Side-chain swaps in a nanobody against a Paracoccus protein

The target is a transferrin-binding protein-like solute binding protein from Paracoccus, or possibly one domain of it.

Target sequence: MGLLEDWENAPYTTVSQMPQTGTATYRGVAMYGEGEVLSSAEMQANFANDSISGRLHNFQAQNGTPISGEVAIRNGVITGAEYSATLAGQLSAAGERASVSGTAYGDFSGRQAEIVDGSISAQVETSYGTEYVSGEMILKR

Starting nanobody, numbered sequentially along the chain: QVQLVESGGGLVQAEGSLRLSCLVSGDVFSSAALGWYRQAPGKQREFVARIFRYGGINYADSVRGRFTISKDNSKKTLYLQMGSLQPEDTAVYYCRLKGPGGYWGQGTQVTVSS

Predicted complex (target, then binder):
């Protein structure tokens, strides 16, 4: 059973089921442009202070274009069984640098918040202008 | 209580088109991840397409470019527009809402003749 199947079958975590202490590290994958680009994703949650952060890295274009750099998931706040965060980073592809900014919003799933997902909305700025990119991620601990 | 009711299946010739609908009862439609799966006889149910809670879309590679998932929040209806249909698309198609208790519909049969 894969990560996506586990996510599909897990119930959303209720507020009462959310951990109240401790930390967790989640690892998974993100997809952008309906799968044209993939990346690794990791996030760290601290349930005692309701913070969450992480990074998107190891970007892979389906067309084979090399992509380097990372995007940080910053200033994340857990509210109930949901979270929001900002995105900031720099990528390079085909000799072009890109500044990335944006937001992520998501939910926890499982009876002990075993899975976290996220929807990514990003602005990618290059010398050619601004492109808007969406992505989806699923991570587990 | 959540119920999902698929419709729009039928018999169609290869290269034809169909539009499936899934009506979702309850107040969870606009706040849920929704998707389509299919199951051919003797095979495991497989993913077709999904709309995530905040609007992202995924397709299985086998249907990318031929199928389009969409939804209408006011009608609480999920759609699958299927084009360029091939005999291997023959299956029972199910809509799914993420959550406990197996939020699946009863399915609608799609049969593509060569």
């Amino acid at each position: 059973m894969g990560l996506l199947e586990d996510w599909e079958n897990a119930p959303y975590t209720t507020v009462s089921q959310m951990p109240q202490t401790g930390t967790a590290t989640y690892r998974g994958v993100a997809m952008y442009g309906e799968g044209e680009v993939l990346s690794s994703a990791e996030m760290q949650a601290n349930f005692a202070n309701d913070s969450i952060s992480g990074r998107l890295h190891n970007f892979q274009a389906q067309n084979g274009t090399p992509i380097s750099g990372e995007v940080a998931i910053r200033n994340g706040v857990i509210t109930g069984a949901e979270y929001s965060a900002t995105l900031a980073g720099q990528l390079s592809a085909a000799g072009e640098r890109a500044s990335v900014s944006g937001t992520a919003y998501g939910d926890f799933s499982g009876r002990q918040a075993e899975i976290v997902d996220g929807s990514i909305s990003a602005q990618v700025e290059t010398s050619y202008g601004t492109e808007y990119v969406s992505g989806e991620m699923i991570l587990k601990r | 209580q959540v119920q999902l009711v698929e419709s729009g299946g039928g018999l169609v010739q290869a290269e034809g088109s169909l539009r499936l609908s899934c009506l979702v009862s309850g107040d969870v439609f606009s706040s849920a991840a929704l998707g389509w799966y299919r199951q051919a006889p003797g095979k495991q149910r497989e993913f077709v397409a999904r709309i995530f809670r905040y609007g992202g879309i995924n397709y299985a590679d086998s249907v990318r470019g031929r199928f389009t998932i969409s939804k209408d929040n006011s009608k609480k209806t999920l759609y699958l527009q299927m084009g360029s249909l091939q005999p291997e698309d023959t299956a029972v198609y199910y809509c799914r809402l993420k959550g406990p208790g197996g939020y699946w519909g009863q399915g609608t049969q799609v049969t593509v003749s060569s």

All structures and binding effects described here are computed predictions rather than measurements.

1. The first swap is Lys98Glu, in the nanobody's CDR3. The lysine lies against the target's Trp7 and Tyr12 and hydrogen-bonds to Ser109 and the backbone of Trp7 and Ala10. The swap is predicted to weaken binding greatly, and the starting design stays. No reliable complex emerges. Glutamate probably fails because it cannot donate hydrogen bonds to backbone carbonyls.

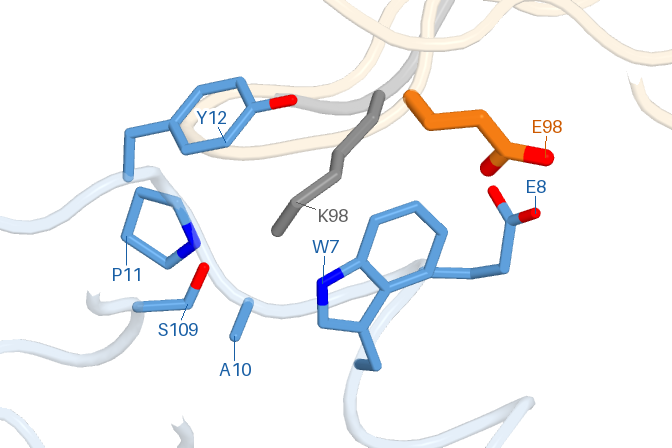
Lys98Glu is laid onto the earlier pose near target Trp7, Ala10, Tyr12 and Ser109, with the old side chain gray, the new one orange and target residues blue. Only one of the repeated predictions is pictured each time, with dashes for its possible hydrogen bonds; a bond that most other predictions lack is treated as absent in the text.

2. Lys98Phe puts an aromatic ring in place of the same lysine, beside the target's Trp7 and Tyr12. This variant is predicted to bind far worse and is dropped. Its placement is again uncertain, suggesting that aromatic neighbors do not make up for losing the lysine's hydrogen bonds.

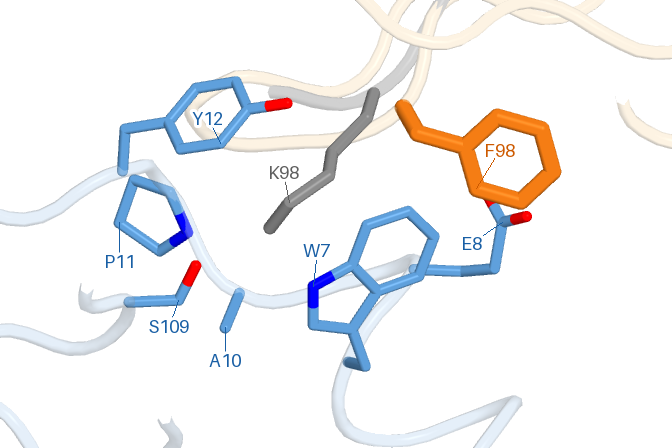
Lys98Phe is laid onto the earlier pose near target Trp7, Tyr12 and Ser109.

3. Gly56Tyr adds a side chain in CDR2, where the glycine offers only a backbone hydrogen bond to the target's Glu136. Binding is predicted to be much stronger, and this becomes the best design so far. The tyrosine covers the target's Met31, Gly33, Ser134, Gly135 and Glu136 and hydrogen-bonds to the Gly33 backbone. The target's glycines likely leave a shallow surface that suits a flat ring. Nearby, the nanobody's Tyr54 gains a hydrogen bond to target Asp107.

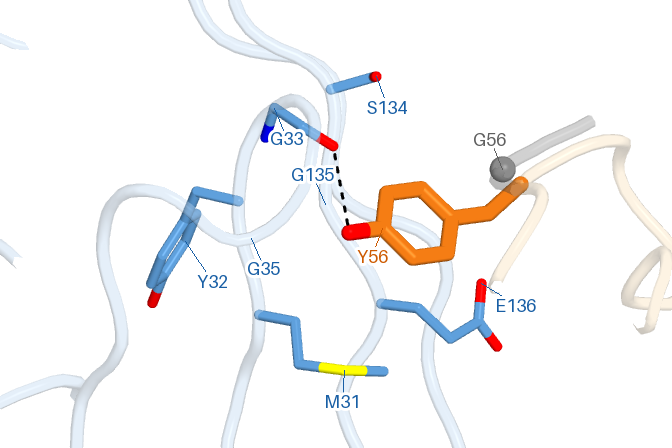
Gly56Tyr is shown with target Met31, Gly33, Ser134, Gly135 and Glu136.

4. Tyr54Phe removes the hydroxyl from a CDR2 ring that rests on the target's Tyr105, Asp107 and Ser119 and hydrogen-bonds to Asp107. The swap is expected to hurt badly and is not kept. The variant cannot be placed with confidence. Since only the hydroxyl differs, this polar patch seems to need more than a bare ring.

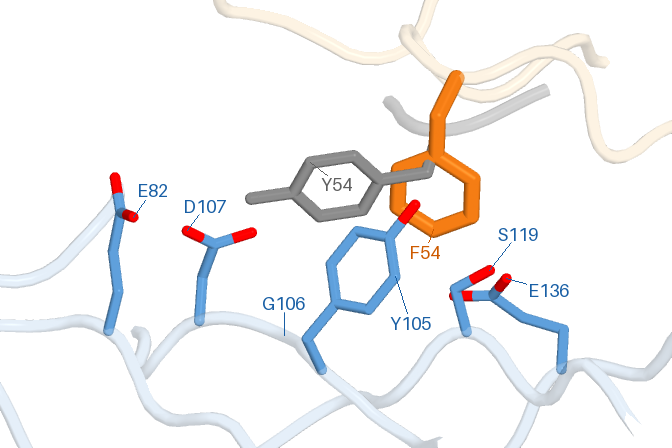
Tyr54Phe is laid onto the earlier pose near target Tyr105, Asp107 and Ser119.

5. Tyr54Ser/Gly101Leu shrinks that tyrosine and enlarges a CDR3 glycine whose backbone hydrogen-bonds to the backbone of target Asn9. The pair is predicted to bind more weakly and is set aside. Ser54 hydrogen-bonds to the target's Glu82 and Tyr105, while Leu101 only grazes Glu8 and Asn9. The nanobody shifts, and its framework Tyr37 loses hold of target Glu8. Either swap could be responsible.

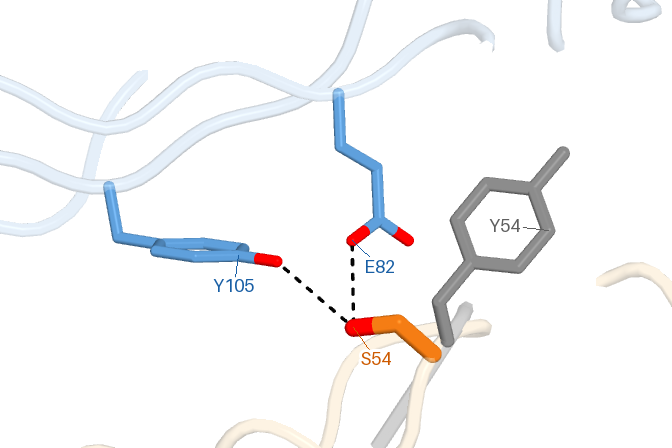
Tyr54Ser is shown with target Glu82 and Tyr105, with the old binder laid onto the new pose.

6. Asn58Trp/Lys98Tyr replaces a CDR2 asparagine touching the target's Met31, along with the lysine bonded to target Ser109 and the nearby backbone. Together they are predicted to weaken binding sharply, so neither is kept. Trp58 reaches the target's Met31 and Gly35. Tyr98 touches Trp7 and Glu8 but makes none of the lysine's hydrogen bonds. That loss fits steps 1 and 2, though the tryptophan may contribute.

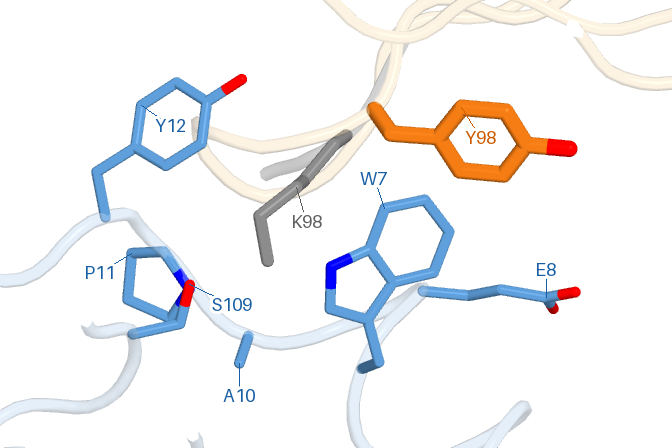
Lys98Tyr is shown with target Trp7, Glu8, Ala10, Tyr12 and Ser109.

7. Arg50Leu changes a CDR2 arginine that forms a salt bridge with Glu8, on a target helix. The variant is predicted to bind far more weakly and is discarded. It has no dependable modelled position. Leucine presumably leaves the target's carboxylate short of a charged partner.

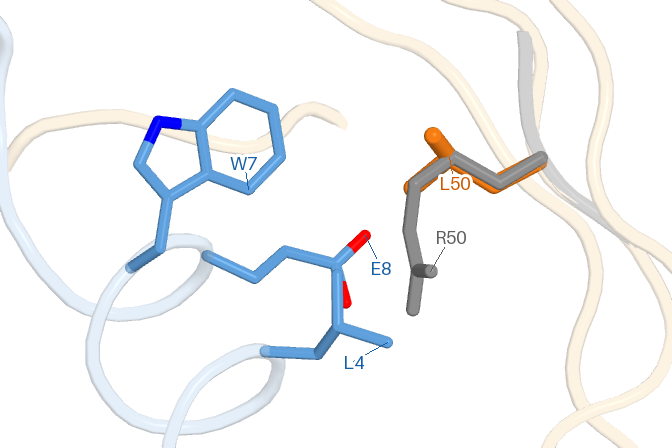
Arg50Leu is laid onto the earlier pose near target Leu4, Trp7 and Glu8.

8. Gly102Leu enlarges a CDR3 residue that only brushes the target's Asn9. It is expected to help, and joins Tyr56 in the best design so far. The leucine settles against the target's Asn9, Ala10 and Pro11, where the helix gives way to a loop, probably burying nonpolar surface. The backbone hydrogen bond from the nanobody's Gly99 moves from target Glu8 to Tyr12. The nanobody's Tyr54 loses its bond to target Asp107, so that bond alone may not explain step 4.

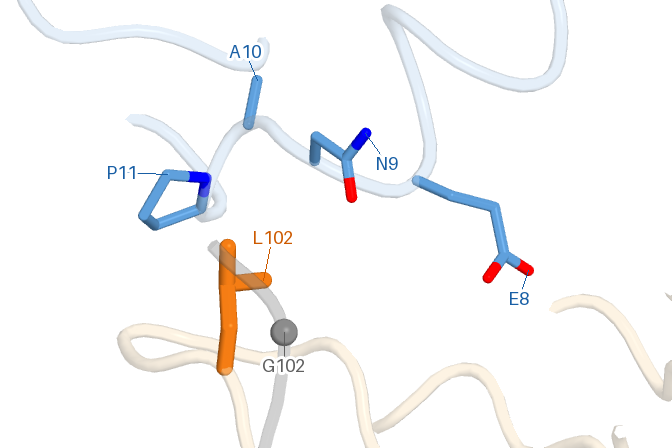
Gly102Leu is shown with target Asn9, Ala10 and Pro11, with the old binder laid onto the new pose.

9. Lys98Glu is tried again, now alongside Tyr56 and Leu102, with the lysine still bonded to the target's Ser109 and the backbone of Trp7 and Ala10. It is predicted to bind much worse and is dropped. No convincing complex forms, so the added contacts apparently cannot offset the charge reversal.

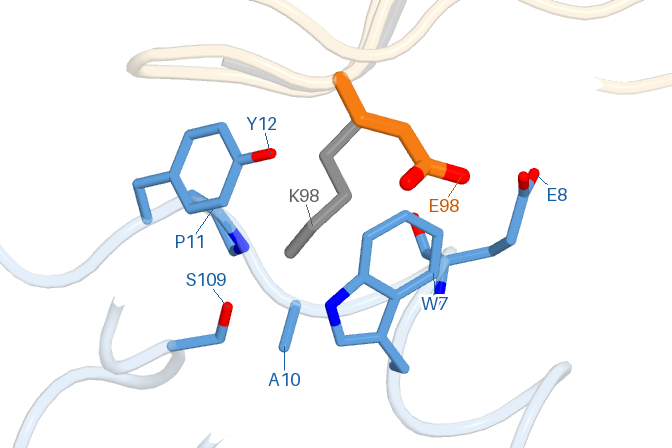
Lys98Glu is laid onto the preceding design's pose near target Trp7, Ala10, Tyr12 and Ser109.

10. Arg50Met/Tyr54Met replaces the arginine paired with target Glu8 and the ring lying over target Tyr105, Gly106 and Ser119. The combination is expected to hurt greatly and is not retained. Met50 still touches the target's Trp7 and Glu8 but cannot form the salt bridge, and Met54 reaches only Ser119. Both losses are plausible causes, given steps 4 and 7.

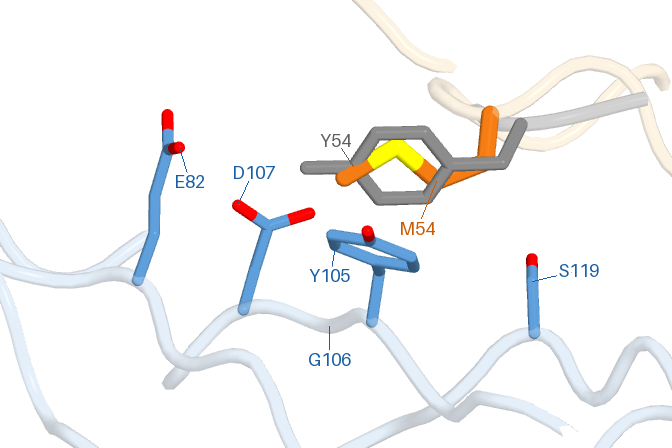
Tyr54Met is shown with target Tyr105, Gly106, Asp107 and Ser119.

11. Ala33Ile/Arg53Gln alters a CDR1 alanine against the target's Trp7 and a CDR2 arginine that forms salt bridges with target Glu82 and Asp107. The pair is predicted to weaken binding substantially and is dropped. Ile33 adds contact with target Tyr12, while Gln53 hydrogen-bonds to target Asp107 and Asp117. Neutral glutamine may serve this acidic patch poorly, but the bulkier isoleucine could also be at fault.

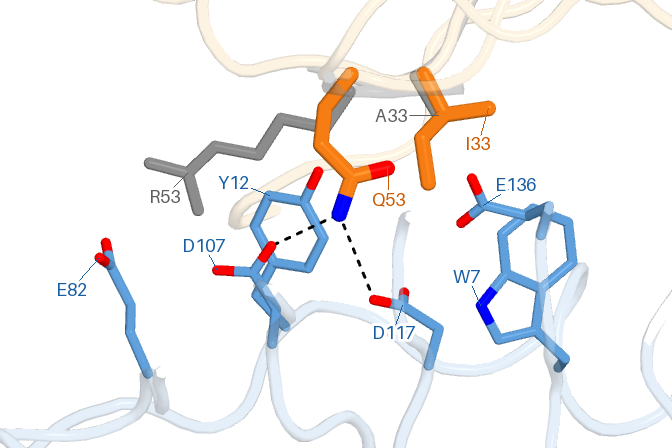
Arg53Gln and Ala33Ile are shown with target Trp7, Tyr12, Glu82, Asp107 and Asp117.

12. Ser31Thr adds a methyl group to a CDR1 residue in marginal contact with the target's Tyr12. Predicted binding is essentially unchanged, and the serine stays. Threonine is just as peripheral, which probably explains the lack of effect.

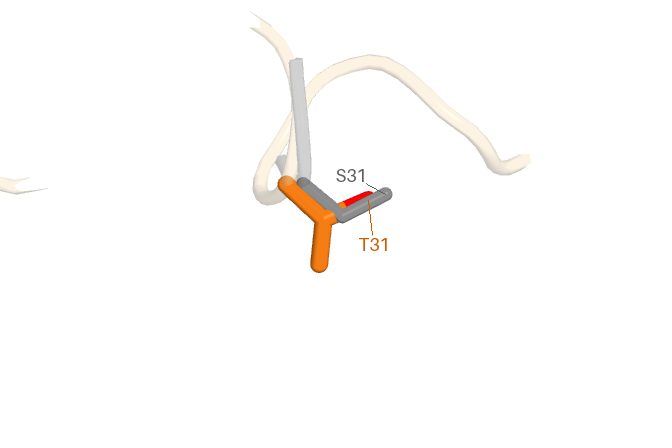
Ser31Thr is shown with no target residue close enough to be drawn.

13. Phe52Trp enlarges a CDR2 ring nestled among the target's Leu4, Trp7, Met31, Glu136 and Ile138. The variant is predicted to bind far worse, so phenylalanine remains. Tryptophan gains a hydrogen bond to target Glu136 and touches Asp117, but leaves Leu4 and Met31. The larger ring likely fits this mostly hydrophobic site less well.

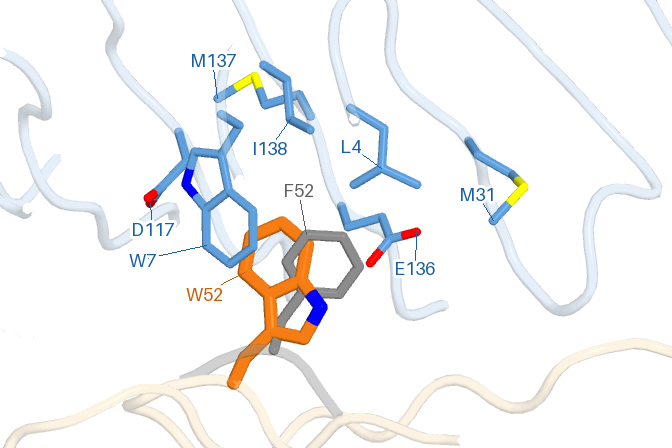
Phe52Trp is shown with target Leu4, Trp7, Met31, Asp117, Glu136 and Ile138.

14. Arg53Ser changes only the arginine that bridges to the target's Glu82 and Asp107. It is predicted to weaken binding greatly and is discarded. The nanobody takes a different orientation, with the serine skimming target Ser134 and Glu136. Together with step 11, this suggests that a long, positive side chain helps anchor CDR2.

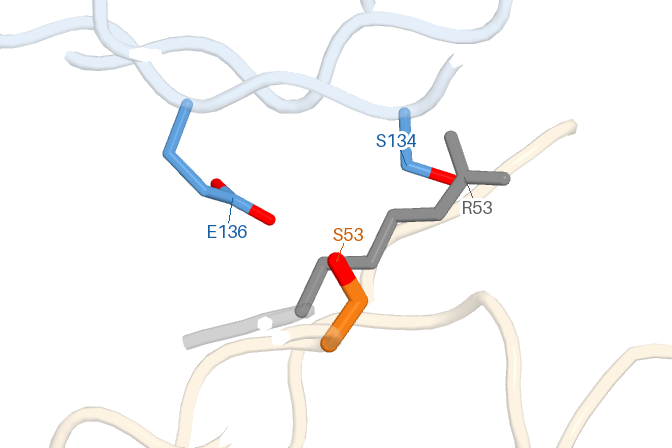
Arg53Ser is shown with target Ser134 and Glu136, with the old binder laid onto the new pose.

15. Ala32Ser/Pro100Tyr changes a CDR1 alanine with no consistent target contact and a CDR3 proline that lightly touches the target's Pro11 and Tyr12. The variant is predicted to bind more tightly, and both swaps enter the best design so far. Tyr100 lies against Tyr12 and Thr14 in the target loop, while Ser32 still has no lasting contact. The nanobody's Tyr54 regains its bond to target Asp107, and its Arg53 lets go of target Glu82. The new ring offers a plausible explanation, but neither swap is tested alone.

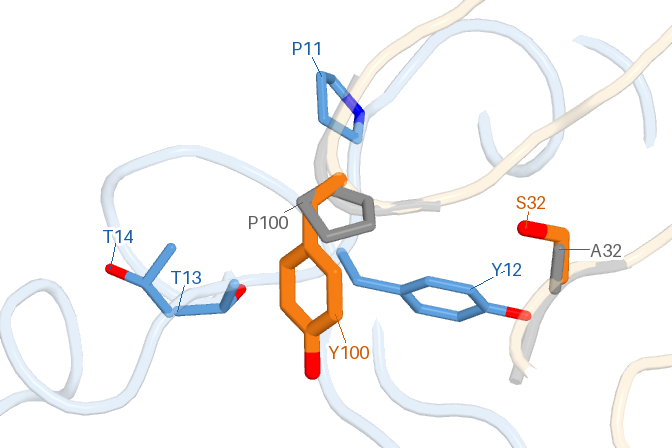
Pro100Tyr and Ala32Ser are shown with target Pro11, Tyr12, Thr13 and Thr14.

16. Arg96Thr/Leu102Arg relocates a positive charge within CDR3. Arg96 hydrogen-bonds to the target's Asn9 and Glu8 backbone, and Leu102 covers Asn9, Ala10 and Pro11. The pair is predicted to bind worse and is set aside. Thr96 makes no steady contact, while Arg102 forms a salt bridge with target Glu8 and a hydrogen bond to Asn9. These apparently do not repay the loss of the original bonds and the nonpolar contact.

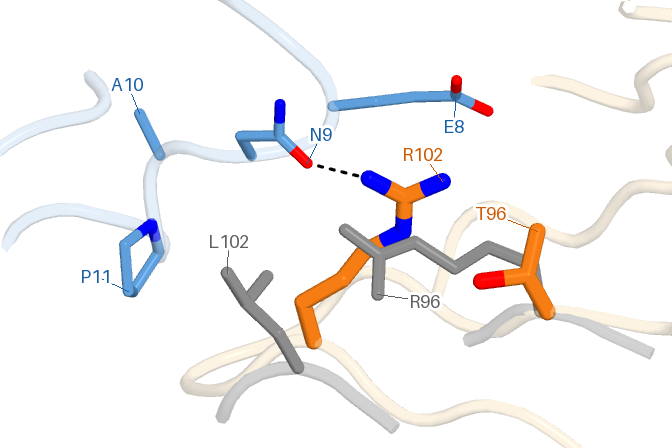
Leu102Arg and Arg96Thr are shown with target Glu8, Asn9, Ala10 and Pro11.

17. Tyr54Gly removes the side chain that contacts the target's Tyr105, Asp107 and Ser119. It is expected to hurt severely and is not kept. Glycine is left at the fringe of target Tyr105 and Ser119, probably leaving the strand surface uncovered.

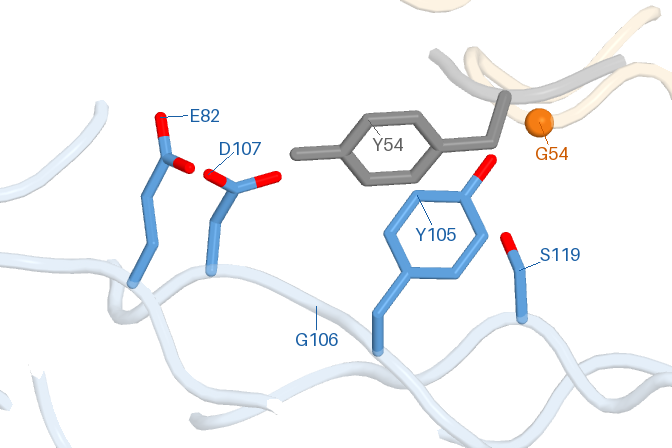
Tyr54Gly is shown with target Tyr105, Asp107 and Ser119.

18. Tyr54Gln puts a flexible amide in place of the same ring and its hydrogen bond to target Asp107. Binding is predicted to be much weaker, and tyrosine stays. Glutamine touches the target's Tyr105 and Ser119 but misses Asp107. Taken together, the swaps here suggest a need for both a ring and a polar tip.

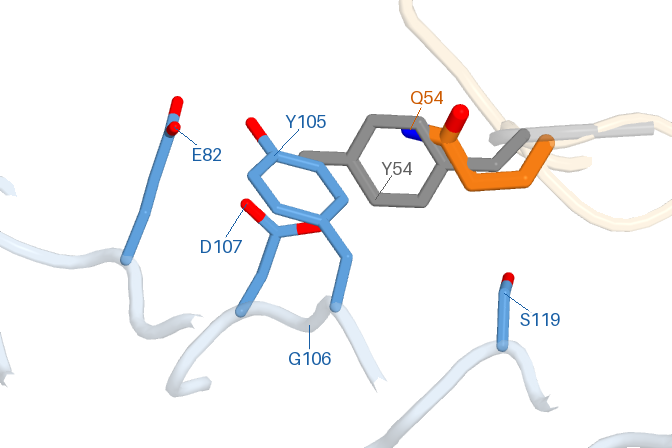
Tyr54Gln is shown with target Tyr105, Asp107 and Ser119.

The best design overall comes from step 15 and carries Ala32Ser/Gly56Tyr/Pro100Tyr/Gly102Leu. It is predicted to bind far more tightly than the starting nanobody, with a confidently modelled interface.

Final sequence: QVQLVESGGGLVQAEGSLRLSCLVSGDVFSSSALGWYRQAPGKQREFVARIFRYGYINYADSVRGRFTISKDNSKKTLYLQMGSLQPEDTAVYYCRLKGYGLYWGQGTQVTVSS

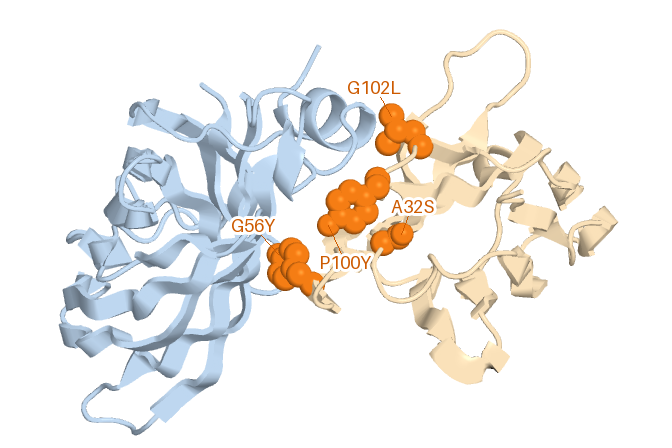
The final complex is shown with the target pale blue, the binder pale orange and the side chains that differ from the start as orange spheres.

The predictions favor a binder that holds both the target's helix and loop from Trp7 to Thr14 and its neighboring strands. The charged anchors are the nanobody's Lys98, donating hydrogen bonds to the target backbone and Ser109, Arg50 facing target Glu8, and Arg53 facing target Asp107. The nanobody's Tyr37 and Arg96 add hydrogen bonds to the helix, though neither is tested alone. Position 52 favors phenylalanine in the hydrophobic site around target Trp7, and position 54 favors tyrosine over target Tyr105, Asp107 and Ser119.

The predicted gains come from covering more surface around these anchors: tyrosine at 56 over the target's glycine-rich patch, leucine at 102 against target Ala10 and Pro11, and probably tyrosine at 100 along target Tyr12 and Thr14. The predictions argue against neutralizing or reversing the anchoring charges, enlarging the nanobody's Phe52, or giving up either the ring or the hydroxyl of its Tyr54.